Designing a minibinder against a BlaI/MecI/CopY family regulator

How do you grip a surface crowded with arginines? The target, a BlaI/MecI/CopY family transcriptional regulator from Actinomycetes, mixes these long, positive side chains with hydrophobic and hydroxyl-bearing ones. A binder must accommodate both charge and shape, and pay for the water it strips from polar groups.

Target sequence: MTQRGELERAVMQALWAADGSLTARDVAEHLADRDLAMTTVLTVLGRLESKGLVVRSRAGRAHTYAPAADRAEHTAELMRQALDSGGDRRDALVRFVDAVSDDDLAALRRALDER

Starting binder, 94 residues: PLSKEEYRKIALKKLIEYIKGLMSKKPGFSEKDIAEMIKLAIDLIDFAIEEGMSIEEAIELAKDKLEELYEYLIEKLEEEEEEEEEEEEEEEEQ

Predicted complex (target, then binder):
């Protein structure tokens, strides 16, 4: 896990924990225990924006950031990408099914049946 | 096609000119403020190169973030001016 990946994850977690959108200053304040310079926060937000993981909006004079997808959608997309890039997709799916709890399998079954 | 060195040089030259234009609008910025603007530009250029972005995309991304840092630095200067005024008033009352 790279230090860049750790910071990107921390920023995304701050955005998902917020009930709304945050300015760059708000993000820095949410991560105050990391003592991040504003340049670092802006670099990470720029990278996340370029990757399509956050959306920037203008609120008056300030810009605000919100996640492009909720946490569940983001997690689902990461899982889909891992399955598509992992070579033997069927084997990865079998191992995933074997690793998840019965409760999670039941929830997945209910979601598929509600189609 | 541009080498990474040419890309970096061209983009940084344009962004330094942009930084100078922004920071000339208001006096009071420190050498540290200028260094932070340049660091942000360099970090975003390096990211853009790693991602294979065009130089035009890199410059636009960097300008957007430089404007945000500039607005933050303005807010900090205004806060410092307010704090100095409050301290002067307290000293005069003694």
């Amino acid at each position: 896990m790279t230090q860049r990946g750790e910071l990107e994850r921390a920023v995304m977690q701050a955005l998902w924990a917020a009930d709304g959108s945050l300015t760059a200053r708000d993000v820095a304040e949410h991560l105050a225990d990391r003592d991040l310079a504003m340049t670092t926060v802006l670099t990470v937000l720029g990278r996340l924006e370029s990757k399509g993981l956050v959306v920037r909006s203008r609120a008056g004079r300030a810009h605000t950031y919100a996640p492009a997808a909720d946490r569940a959608e983001h997690t689902a997309e990461l899982m889909r990408q891992a399955l598509d890039s992992g070579g033997d997709r069927r084997d990865a799916l079998v191992r995933f099914v074997d690793a998840v709890s019965d409760d999670d399998l039941a929830a997945l079954r209910r979601a598929l049946d509600e189609r | 096609p541009l080498s990474k060195e040419e890309y970096r040089k061209i983009a940084l030259k344009k962004l330094i000119e942009y930084i100078k234009g922004l920071m000339s609008k208001k006096p009071g910025f420190s050498e540290k403020d200028i260094a932070e603007m340049i660091k942000l530009a360099i970090d975003l250029i390096d990211f853009a190169i790693e991602e294979g972005m065009s130089i035009e995309e890199a410059i636009e991304l960097a300008k957007d973030k430089l404007e945000e840092l500039y607005e933050y630095l303005i807010e900090k200067l205004e806060e410092e001016e307010e704090e100095e005024e409050e301290e002067e008033e307290e000293e005069e009352e003694q």

The binder meets the target with its second and third helices. Each candidate adds substitutions to the incumbent, the best design so far, and is compared with it. All structures and binding effects here are computed predictions, not measurements.

1. Q: What does E71Q/Y72V do in helix 3? A: Predicted affinity falls. The binder's Glu71 forms a salt bridge with target Arg61, whereas neutral Gln finds no steady partner. Its Tyr72 lies against target Arg25 and Met38, but the smaller Val reaches only Met38. Either loss could matter, and the starting design stays.

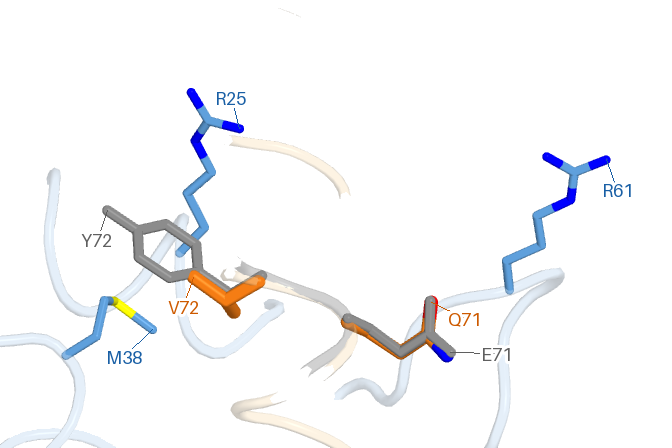
E71Q/Y72V near target Arg25, Met38 and Arg61, with old side chains gray, new ones orange and target residues blue. Here and below, any dashes link polar atoms that lie close in one sampled model; the text follows the consensus of the predictions, so the two can differ.

2. Q: How does L44N/E79Y fare? A: It is expected to be a weaker binder. In helix 2, Leu44 rests on target Thr43, which polar Asn only grazes. In helix 3, Tyr79 has no lasting contact to replace the salt bridge from Glu79 to target Arg25. Packing and charge pairing suffer together, so their costs cannot be separated.

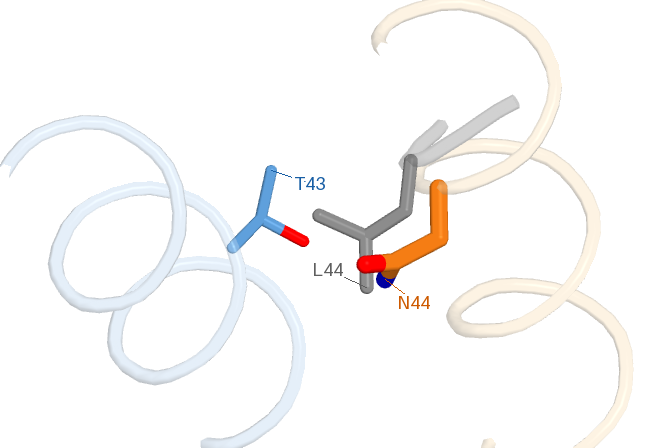
L44N beside target Thr43.

3. Q: What about E36Y/E79H, one substitution in each helix? A: The modelled interaction gets much weaker. In the incumbent, Glu36 touches target Thr39 and Glu79 pairs with target Arg25. Both acids give way to rings, but the candidate cannot be placed reliably on the target, so its contacts offer no explanation.

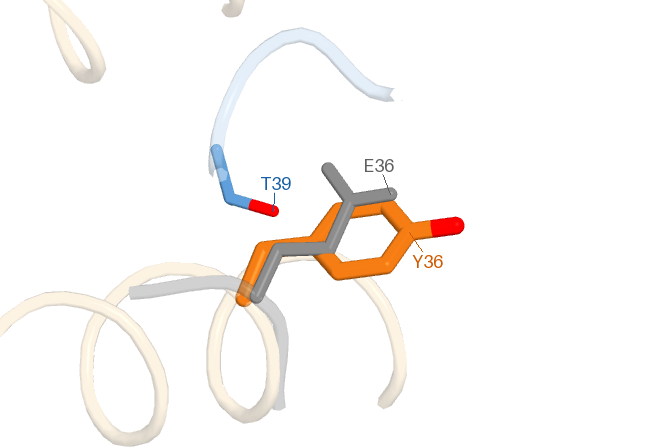
E36Y beside target Thr39.

4. Q: And E36L/Y72R? A: Predicted affinity falls sharply, and again the binding geometry is uncertain. Arg72 puts a positive charge where Tyr meets target Arg25 and Met38, so repulsion is plausible. Yet this candidate, like the previous one, also removes the binder's Glu36 from beside target Thr39.

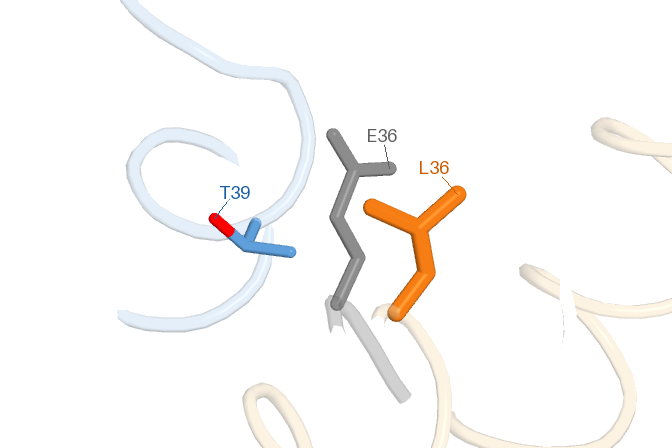
E36L near target Thr39, with the variant overlaid on the earlier design's pose.

5. Q: What follows from E50D/E71K? A: A weaker binder is expected. Shortening the binder's Glu50, in helix 2, reduces its salt bridge with target Arg4 to a glancing contact. Lys71 gives up the bridge to target Arg61 and brings positive charge near target Arg58. Both changes look electrostatically unfavorable.

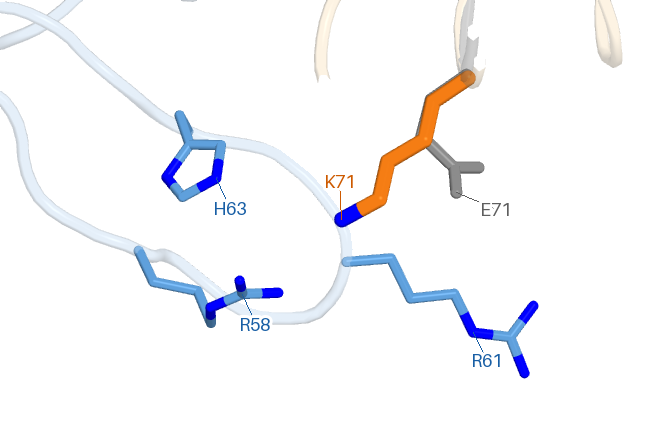
E71K among target Arg58, Arg61 and His63.

6. Q: What does F47Y do in helix 2? A: Predicted affinity is essentially unchanged, and the incumbent stays. The binder's Phe47 lies against target Arg47 and Ser50. Tyr keeps the arginine contact and hydrogen-bonds to the serine, perhaps earning only enough to offset desolvating its hydroxyl.

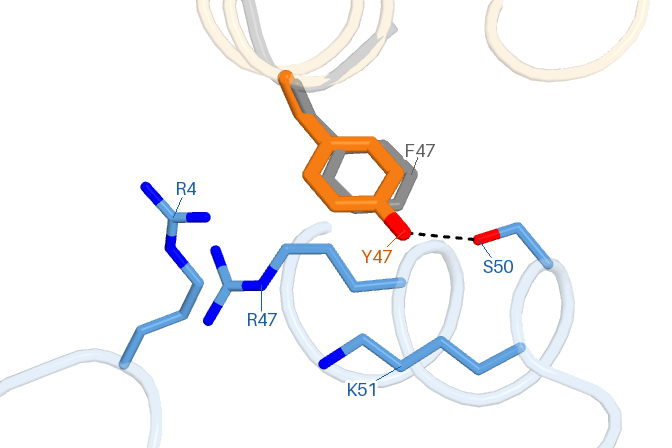
F47Y with target Arg4, Arg47, Ser50 and Lys51.

7. Q: How does F47N/E68M compare? A: The modelled interaction gets weaker. Asn47 still touches target Arg47 and hydrogen-bonds to target Ser50, though without a ring's broad surface. In helix 3, Met68 preserves packing against target Leu42, His63 and Tyr65, but loses the glutamate's salt bridge to Arg56 and hydrogen bond to Tyr65. New packing elsewhere apparently does not compensate.

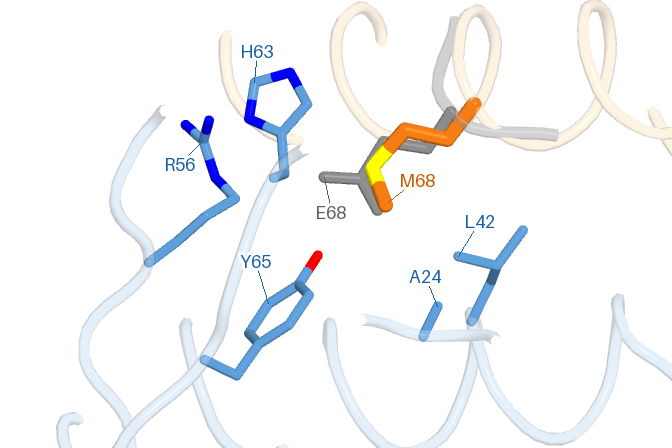
E68M among target Leu42, Arg56, His63 and Tyr65.

8. Q: What happens when L40I/L69I swaps a leucine in each helix for its isomer? A: Predicted affinity falls. Both isoleucines touch target Thr39, with Ile40 leaving target Leu42 and Ile69 leaving target Met38. Salt bridges form to target Arg4 and Arg47, while others to Glu49 and Arg25 break. Branching nearer the backbone may alter how the helices sit.

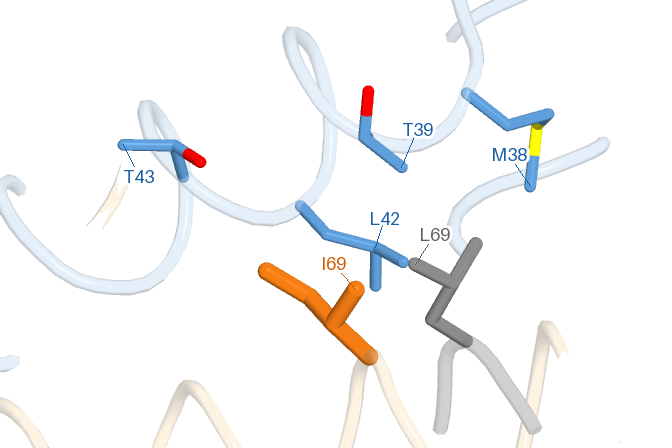
L69I near target Met38, Thr39, Leu42 and Thr43.

9. Q: What does E68D/E93A bring to helix 3? A: The modelled interaction gets stronger, making this the new incumbent. Asp68 loses the salt bridge to target Arg56, but keeps the hydrogen bond to target Tyr65 and adds bonds to the backbone and side chain of target His63. Binder position 93 has no steady contact either way. The shorter acid is therefore the likelier cause, though it is not tested alone.

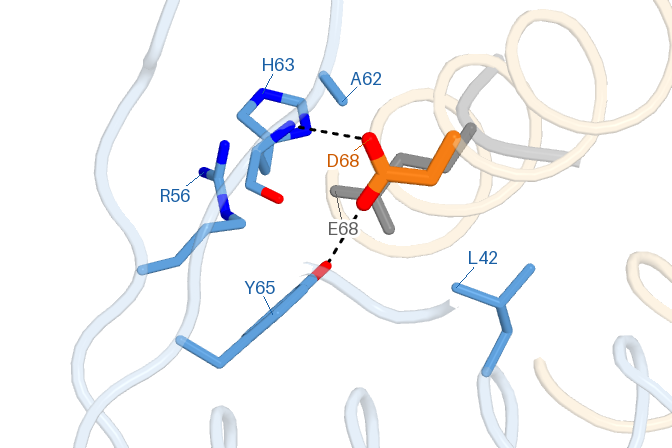
E68D with target Leu42, Arg56, His63 and Tyr65.

10. Q: How does L40Y fare in helix 2? A: It is expected to be a weaker binder. Tyr40 keeps target Leu42 but exchanges Thr43 for Thr39. The binder's Leu44 and Leu61 lose their contacts with target Thr43 and Gly46, respectively. The bulky ring may disturb nearby packing, despite new salt bridges elsewhere.

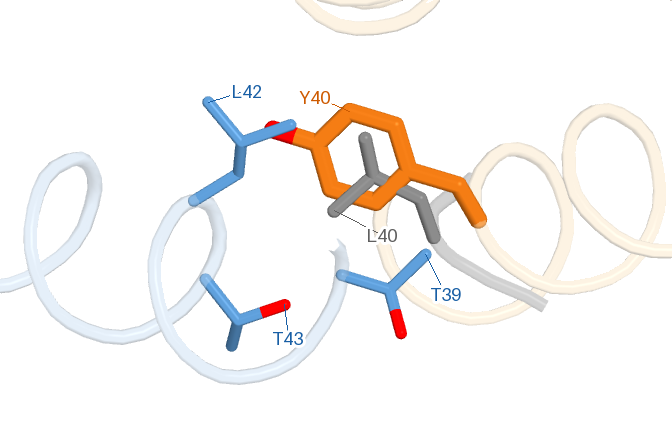
L40Y beside target Thr39, Leu42 and Thr43.

11. Q: What does E71Q do alone? A: Predicted affinity holds about level, and the substitution is not kept. In this incumbent, Glu71 simply rests against target Arg61 without a salt bridge, and Gln does likewise. This suggests Y72V carries the cost in candidate 1, although the binder's Glu71 does form a bridge in that earlier setting.

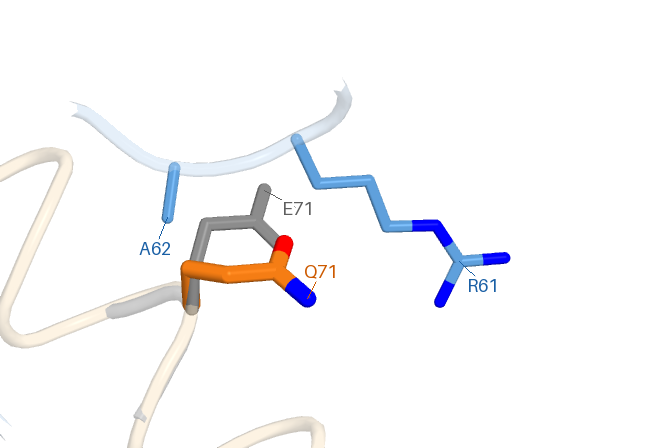
E71Q beside target Arg61 and Ala62.

12. Q: And D64N, in helix 3? A: Predicted affinity rises, and the candidate becomes the incumbent. The binder's Asp64 pairs with target Arg56 but also sits near negative target Glu49. Neutral Asn gives up the bridge, stays against Arg56 and gains packing and a backbone hydrogen bond with target His63. The binder's Lys65 also settles against target Leu42 and Leu45. Less repulsion and a closer fit probably outweigh the lost bridge.

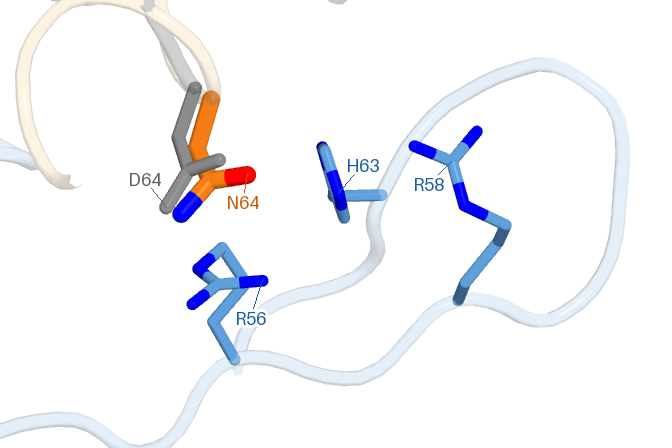
D64N near target Arg56, Arg58 and His63.

13. Q: What does F47Y do on this incumbent? A: The modelled interaction stays about as strong, so Phe remains. Tyr47 again hydrogen-bonds to target Ser50. Elsewhere, the binder gains polar contacts with target Arg56, while its Lys65 loses packing on target Leu42 and Leu45. These changes may roughly cancel.

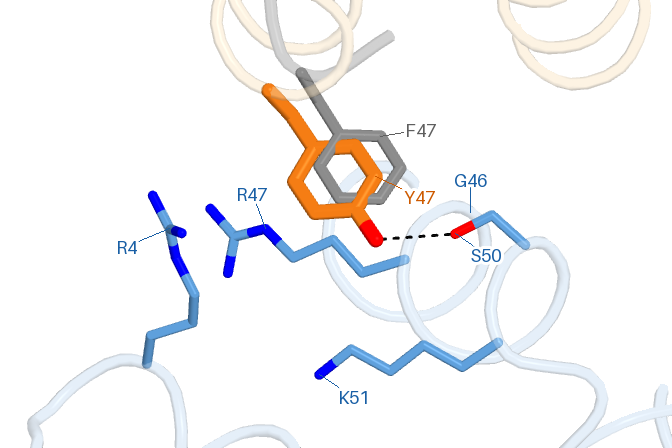
F47Y with target Gly46, Arg47, Ser50 and Lys51.

14. Q: What is the effect of L69V in helix 3? A: Predicted affinity falls steeply. Val69 still touches target Leu42 and adds Thr39, but the binder's Asn64 and Lys65 lose packing against target His63, Leu42 and Leu45. Like Ile, Val branches near the backbone, which may fit poorly here and is less favorable in a helix. The contacts alone do not explain so large a drop.

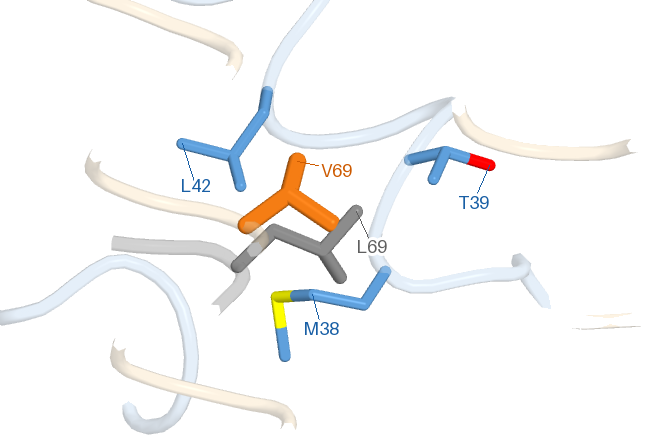
L69V near target Met38, Thr39 and Leu42.

15. Q: How does F47Y/K65R, spanning both helices, perform? A: It is expected to be a stronger binder and becomes the incumbent. Tyr47 hydrogen-bonds to target Ser50. Like the lysine it replaces, the binder's Arg65 pairs with target Glu49, hydrogen-bonds to target Tyr65 and sits near positive target Arg56, though it packs less widely. The binder's Asn64 gains hydrogen bonds to Arg56. Since F47Y alone changes little, K65R probably supplies the gain, by itself or with Tyr47, but the contacts give no clear mechanism.

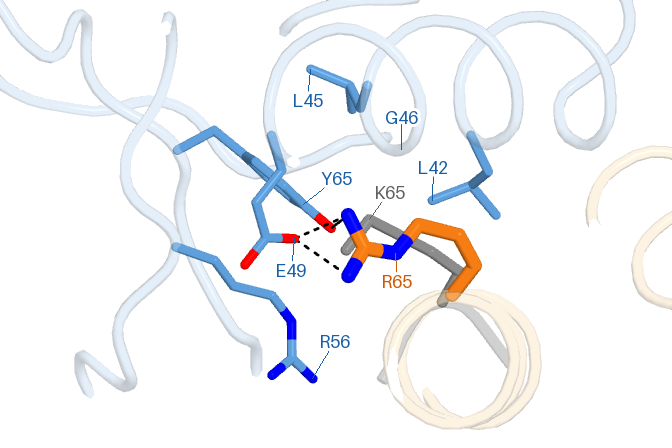
K65R among target Leu42, Gly46, Glu49, Arg56 and Tyr65.

16. Q: What does E67D do in helix 3? A: Predicted affinity barely moves, and the incumbent stays. The binder's Glu67 forms salt bridges with target Arg56 and Arg58, while the shorter Asp only brushes Arg56. Those bridges may add little, perhaps because water competes for the charges.

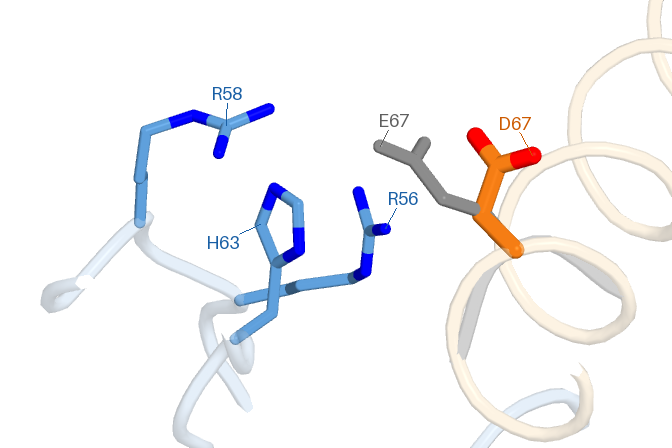
E67D near target Arg56, Arg58 and His63.

The best design is candidate 15, carrying F47Y/D64N/K65R/E68D/E93A. It is expected to be a much stronger binder than the starting design, and its interface is modelled with confidence.

Final sequence: PLSKEEYRKIALKKLIEYIKGLMSKKPGFSEKDIAEMIKLAIDLIDYAIEEGMSIEEAIELAKNRLEDLYEYLIEKLEEEEEEEEEEEEEEEAQ

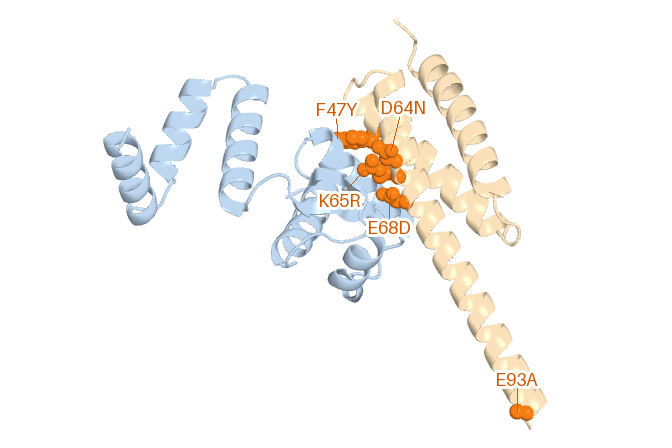
The final complex, with the target pale blue, the binder pale orange and side chains that differ from the start as orange spheres.

What does this target want? The predictions favor a hydrophobic center, with binder Leu40 and Leu69 against target Leu42. Around it they retain Leu44 on target Thr43, Tyr72 on target Arg25 and Met38, and either Phe or Tyr at binder position 47.

Facing the target's strands, they favor short polar side chains: neutral Asn64 and probably Asp68, which in the final design meets target Arg56 and Tyr65. Beside them, binder Arg65 pairs with target Glu49. At the edges, binder Glu50 reaches target Arg4, Glu75 and Glu79 reach target Arg25, and Glu36 rests on target Thr39, although none of these is tested alone.

The predictions argue against Tyr at binder position 40, Val at 69 and, less certainly, Ile at either position or positive charge at 71 and 72. They also caution against adding acid wherever an arginine is near: binder position 67 tolerates losing its salt bridges, and position 64, with target Glu49 nearby, is predicted to do better without its charge.